# Side-chain substitutions in a nanobody designed against a plant SUMO

The surface covered by the nanobody comprised an exposed β-strand, the helix beside it and part of a helical segment near the N-terminus. It belonged to the target, small ubiquitin-related modifier 8 isoform X1 from Rubiaceae.

Target sequence: MSANGGESTASIEMEKSKVTESTVAIKVTSQDGKETFFRIRRESQMKKLLIAYCQKFFLNYQTTRFFYEGDYFNHNKTPNELGMEDDVLIECLVEQLGGGGMSSSPKMAD

Starting nanobody: QVQLVESGGGLVQPGGSLRLSCAASGFTFSDYAMNWVRQPPGKGLEWVSGISYDGGITVYADSVEGRFTIIRDNDKKMVYLQMTSLKTEDTAVYYCAKDPDPYRRSGMGRYDHEGQGTQVTVSS

All structures and effects described here were computed, and none was confirmed by experiment. Residues are numbered sequentially along each chain, without an antibody numbering scheme. Each step made one substitution in the parent sequence, meaning the best binder up to that point, and was judged against it.

Step 1. The binder substitution I57V left predicted binding essentially unchanged. Isoleucine had rested against target F38, I40, K48 and A52, and valine, in a shifted pose, exchanged A52 for L49. Binder W47 also reached target A109, and binder D54 formed a salt bridge with target K48. These rearrangements brought no net advantage, so the starting design remained the parent sequence.

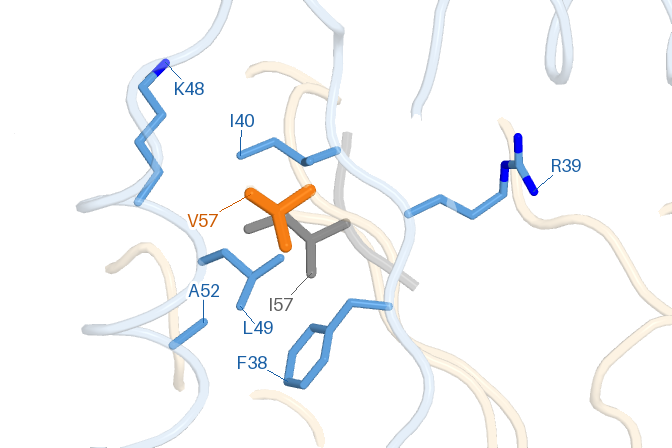
I57V is shown near target F38, I40, K48, L49 and A52, with the old side chain gray, the new one orange and target residues blue. Here and below, any dashes link polar atoms that lie close in one sampled model; the text follows the consensus of the predictions, so the two can differ.

Step 2. The predicted effect of G56R was strongly negative. Glycine had made a main-chain hydrogen bond with the backbone of target R41, whereas the variant could not be placed reliably on the target. With target R41 and K48 nearby, a long, positively charged side chain probably met both repulsion and crowding.

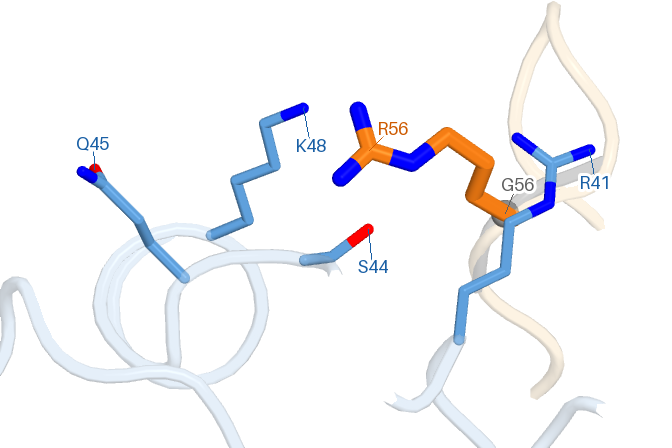
G56R is laid onto the earlier pose, beside target R41, S44, Q45 and K48.

Step 3. With V59F, predicted binding was greatly reduced. Valine had lain against target F38 and K56, and no dependable binding geometry emerged for its replacement. The space beside those residues may have been too shallow for an aromatic ring.

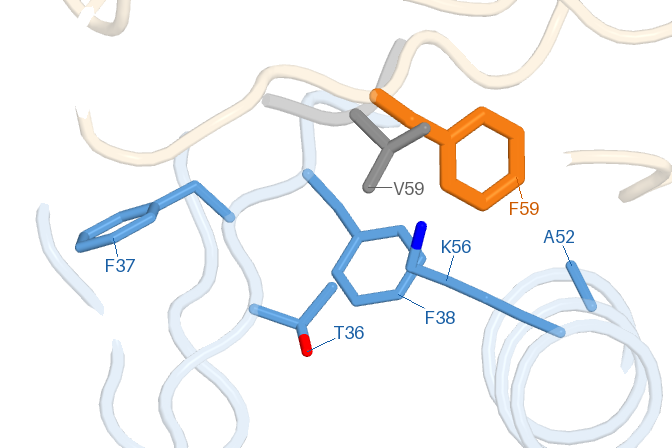
V59F is shown with target T36, F37, F38, A52 and K56.

Step 4. I57T had a large negative predicted effect. The packing of isoleucine against target F38, I40, K48 and A52 gave way to a complex too uncertain to interpret. Threonine is close in shape to the tolerated valine but has a hydroxyl in place of a methyl group, which suggested that polarity was the difficulty in this largely nonpolar pocket.

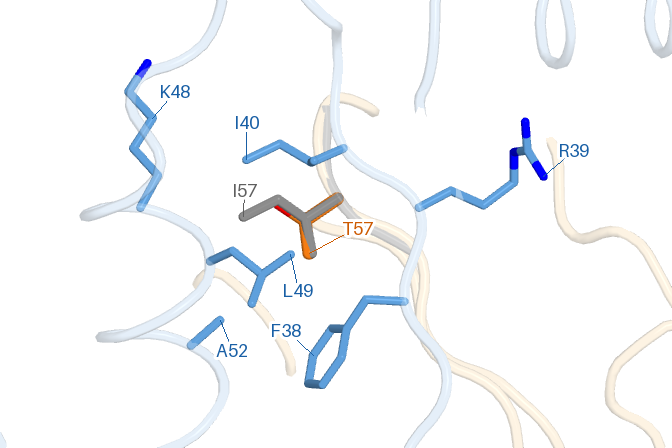
I57T is laid onto the earlier pose, near target F38, I40, K48 and A52.

Step 5. G56D greatly improved predicted binding. Aspartate kept the backbone hydrogen bond that glycine had made with target R41. Its side chain also lay against R41, formed salt bridges with target R41 and K48, and hydrogen-bonded to target S44. Nearby, binder D54 exchanged its backbone hydrogen bond to R41 for a salt bridge with K48. A short, negatively charged side chain appeared to complement the basic patch where arginine had fared poorly. The G56D variant became the parent sequence.

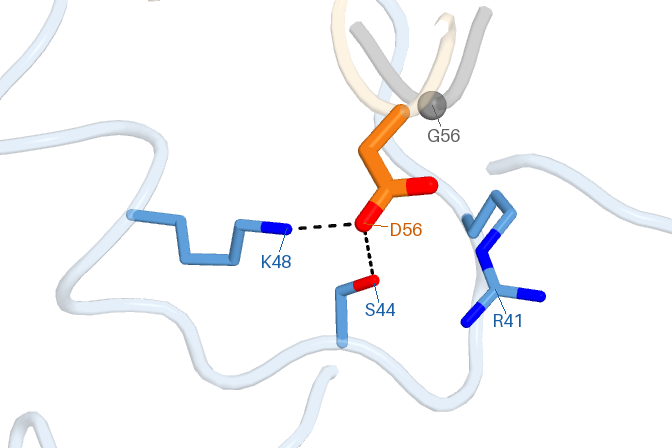
G56D is shown with target R41, S44 and K48.

Step 6. Predicted binding was reduced by D56S. Serine preserved the backbone bond and packing with target R41 and hydrogen-bonded to target K48, but aspartate's salt bridges and its bond to target S44 disappeared. The pose shifted, adding hydrogen bonds from binder D54 to R41 and from binder Q82 to target E15. These apparently could not make up for the missing charge.

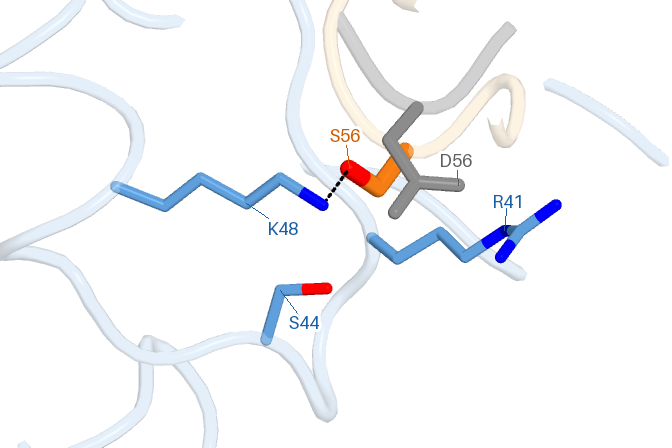
D56S is shown beside target R41, S44 and K48.

Step 7. For D56F, the predicted effect was strongly negative. Phenylalanine retained only the backbone bond and packing with target R41. Unlike serine, it offered no polar group to target K48, and it brought a bulky hydrophobic ring into a charged site, which could explain the larger penalty. D56 stayed in the parent sequence.

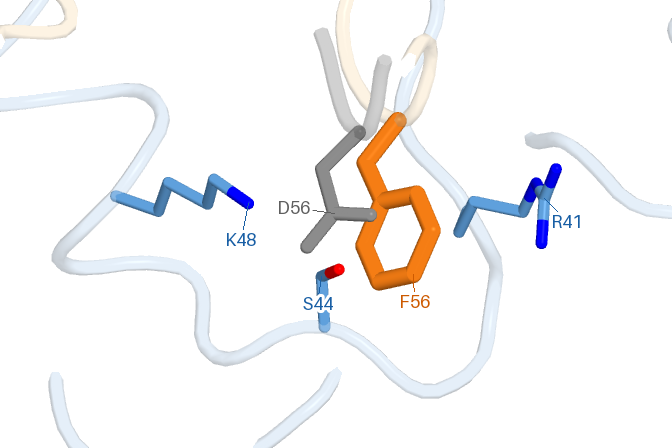
D56F is shown near target R41, S44 and K48.

Step 8. R104H, in the binder's third hypervariable loop, left predicted binding about the same. Arginine had only grazed target Q55, and histidine settled more closely against it. That contact seemed to count for little, and R104 was retained.

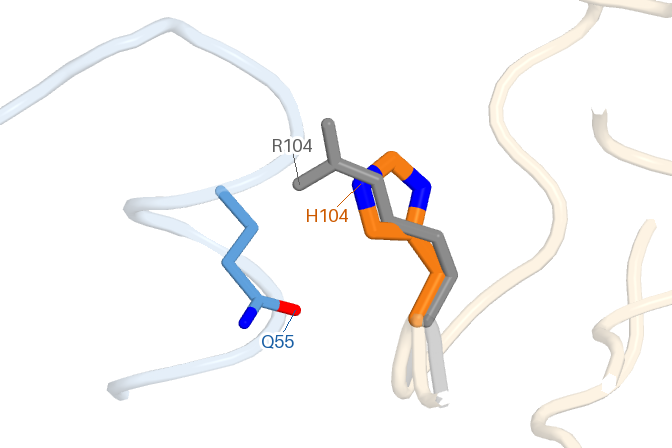
R104H is shown beside target Q55.

Step 9. The predicted effect of I57Y was negative. In this parent sequence, isoleucine touched target F38, I40, K48 and L49. Tyrosine reached A52 instead of L49, and the binder moved, bringing its D56 against target S44 and its M108 against F38. The pocket seemed to admit the larger ring only at the cost of a less favorable fit.

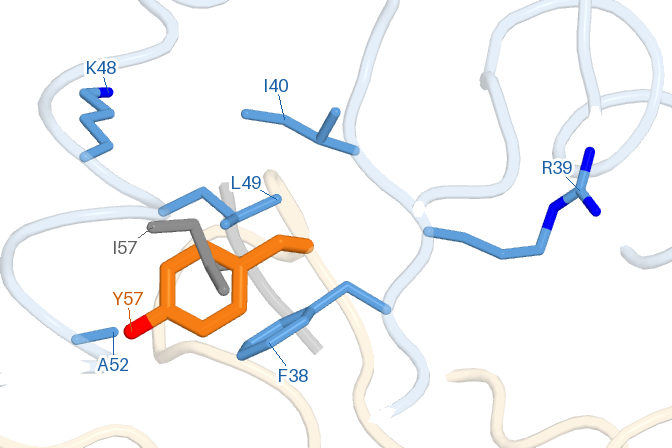
I57Y is shown with target F38, I40, K48, L49 and A52.

Step 10. I57V, now made alongside D56, improved predicted binding. Valine touched the same target residues as isoleucine, namely F38, I40, K48 and L49, so the contacts did not explain the gain. Because the substitution had been neutral in step 1, its value appeared to depend on its neighbor: perhaps the smaller side chain let D56 sit better against the basic patch. The parent sequence now carried G56D and I57V.

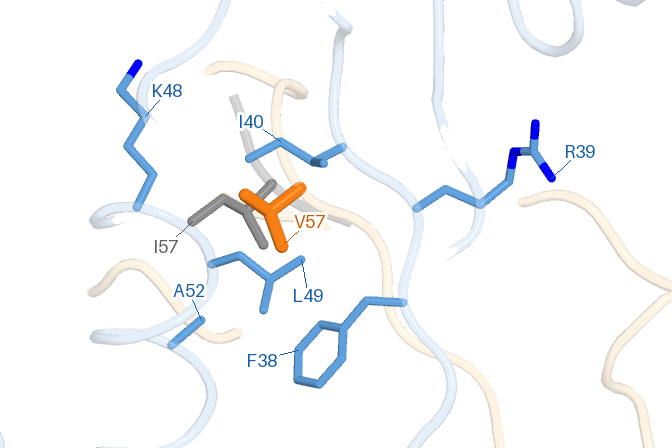
I57V is shown among target F38, I40, K48, L49 and A52.

Step 11. After R104F, predicted binding was essentially unchanged. Phenylalanine replaced a glancing contact with target Q55 by packing against target F38 and A52. Binder Y103 also met A52 and Q55, while binder M108 lost touch with target K56. The loop seemed to have traded one arrangement for another of similar value, and the substitution was not kept.

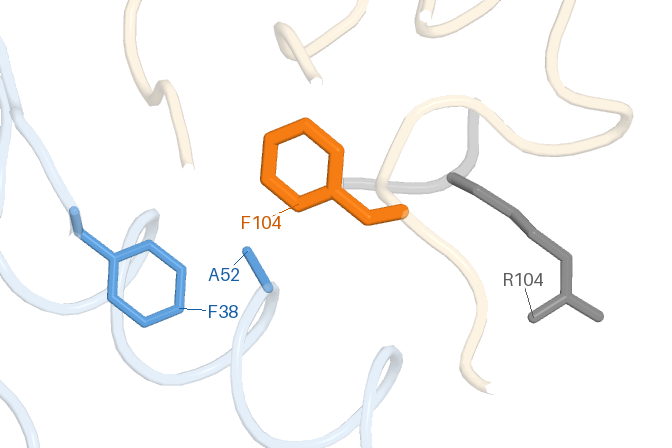
R104F is shown near target F38 and A52, with the old binder laid onto the new pose.

Step 12. V59Y sharply reduced predicted binding. Tyrosine lay against target F38, as valine had, and binder W47 gained a contact with target K56, so the contacts alone did not account for the loss. Taken with V59F, the result suggested a size limit. Binder T58 and Y60, on either side, paired with the backbone of target R39 and F37 in the starting design, and a ring between them might have strained that pairing.

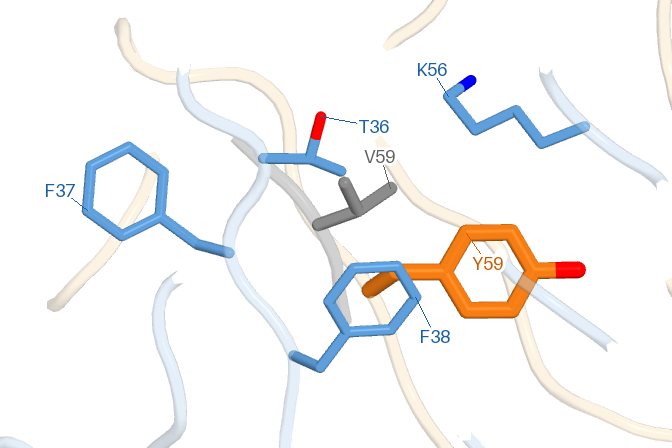
V59Y is shown with target T36, F37, F38 and K56.

Step 13. R105M had a positive predicted effect. Arginine had touched target A52 and made a backbone hydrogen bond to target Q55, whereas methionine made one to target K56. In the same loop, binder Y103 came against Q55, binder R104 bonded to the Q55 backbone and met target F58, and binder M108 left K56. Removing a positive charge near a helix bearing K48 and K56 may have helped, as may the new loop arrangement. R105M joined G56D and I57V in the parent sequence.

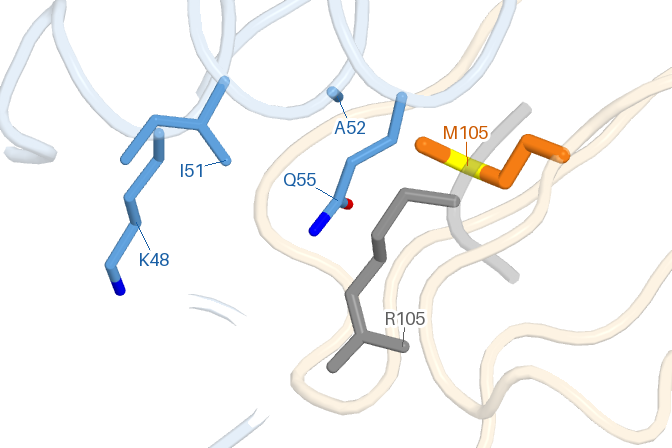
R105M is shown with target K48, I51, A52 and Q55.

Step 14. The predicted effect of V59A was neutral. Alanine kept valine's contact with target F38 but no longer reached target K56. Elsewhere, binder R19 exchanged packing against target I12 for a salt bridge with target E15. Position 59 thus appeared to tolerate a loss of volume far more readily than a gain. The parent sequence kept valine.

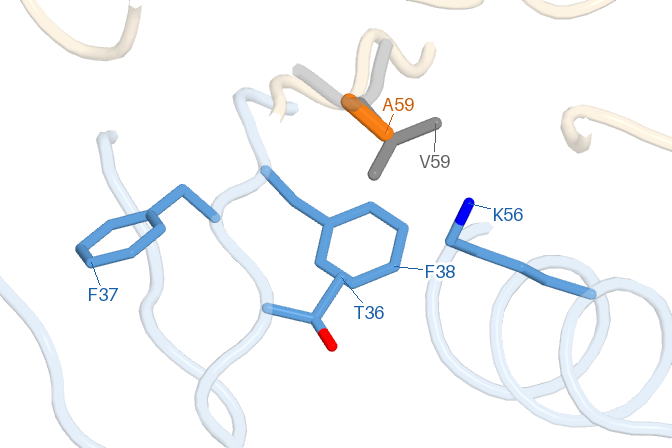
V59A is shown beside target T36, F37, F38 and K56.

Step 15. R104S made no appreciable difference to predicted binding. Serine merely brushed target Q55, giving up arginine's hydrogen bond to that backbone and its contact with target F58. Binder R19, Y103 and M105 also lost their respective interactions with target I12, Q55 and K56. R104 was retained, but the loop contacts acquired in step 13 now looked dispensable.

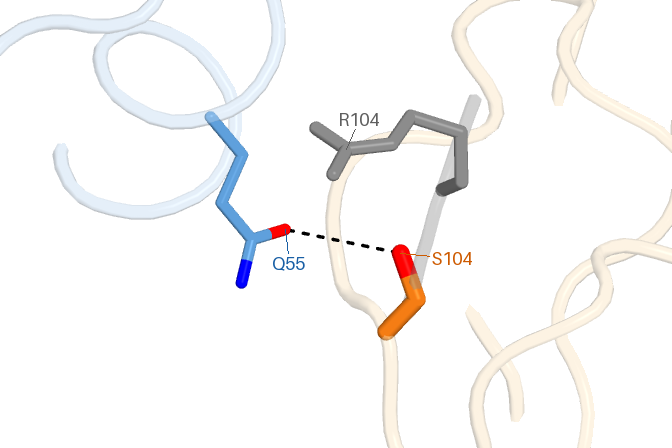
R104S is shown beside target Q55, with the old binder laid onto the new pose.

Step 16. With V57Q, the predicted effect was strongly negative. Valine had fitted among target F38, I40, K48 and L49, but the glutamine variant yielded no trustworthy placement. As with threonine, the likely cause was a polar group that would have to shed water to enter a mostly hydrophobic site.

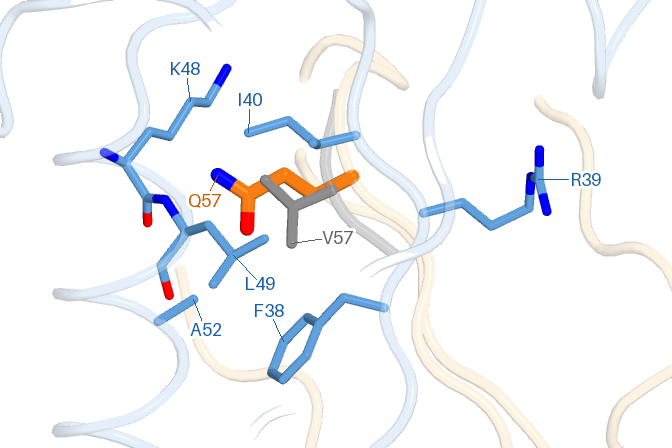
V57Q is laid onto the earlier pose, near target F38, I40, K48 and L49.

Step 17. Predicted binding was greatly reduced by V57W. Tryptophan still touched target F38, I40 and L49 but met A52 in place of K48. Binder D56, V59 and Y103 lost their packing against target R41, K56 and Q55, respectively, although binder Q82 reached target I12. Hydrophobicity alone was evidently insufficient, and the large indole probably wedged neighboring parts of the interface apart.

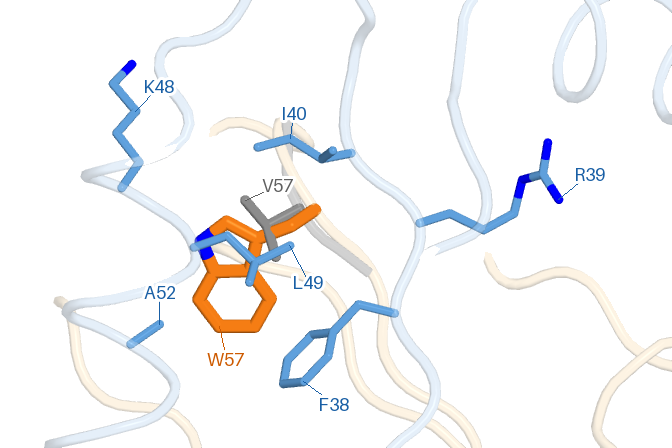
V57W is shown with target F38, I40, K48, L49 and A52.

Step 18. M105Q left predicted binding about where it was. Glutamine lay against target K48, I51 and A52, and its backbone hydrogen bond went to target Q55 instead of K56. Binder S106 gained contacts with A52 and Q55, and binder R104 switched from hydrogen bonding to packing with Q55. Binder Y103 parted from Q55, and binder R19 from target I12. The similar performance of two uncharged residues with different contacts suggested that losing arginine's charge had mattered most. M105 was retained.

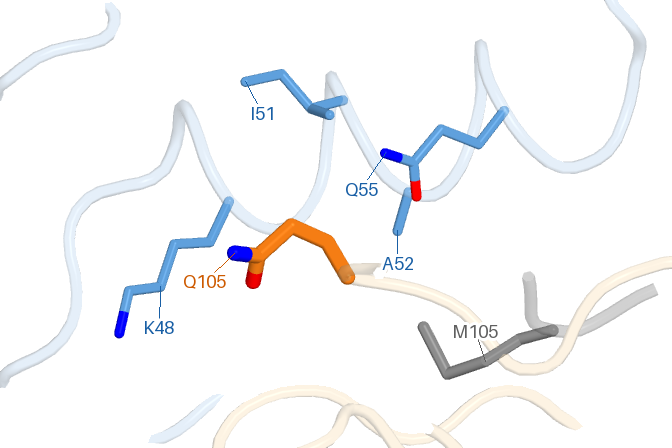
M105Q is shown near target K48, I51, A52 and Q55, with the old binder laid onto the new pose.

The best design overall carried G56D, I57V and R105M. Its interface was modelled with confidence, and its predicted binding was greatly improved over that of the starting nanobody.

Final sequence: QVQLVESGGGLVQPGGSLRLSCAASGFTFSDYAMNWVRQPPGKGLEWVSGISYDGDVTVYADSVEGRFTIIRDNDKKMVYLQMTSLKTEDTAVYYCAKDPDPYRMSGMGRYDHEGQGTQVTVSS

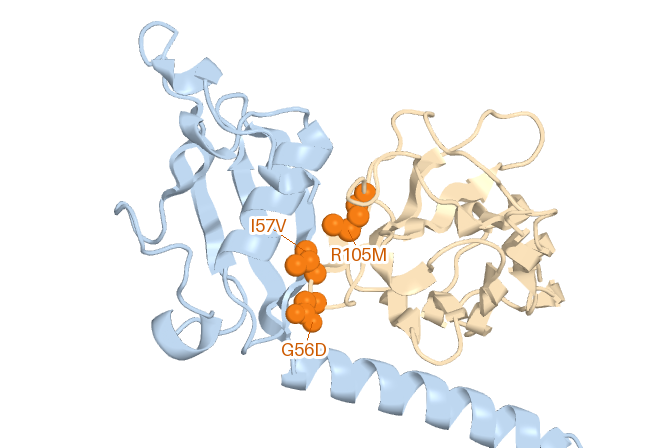
The final complex is shown with the target pale blue, the binder pale orange and the side chains that differ from the start as orange spheres.

Against this target, the predictions favored an interface built on binder residues 56 to 60, with the backbones of D56, T58 and Y60 paired to target R41, R39 and F37. Position 56 was best served by aspartate, facing target R41, S44 and K48. Serine was poorer there, and glycine, phenylalanine and arginine were much poorer. Position 57 called for a compact aliphatic side chain against target F38, I40, K48 and L49, preferably valine once D56 was present, and both polar and aromatic replacements were penalized. Position 59 needed to stay small beside target F38, with valine or alanine acceptable and aromatic rings best avoided.

Along the target helix, the predictions were more permissive. Position 105 favored uncharged methionine or glutamine over arginine, while position 104 accepted every residue tried. Overall, they favored a binder that preserved the strand pairing, met the basic patch with negative charge, and kept bulky side chains out of positions 56, 57 and 59.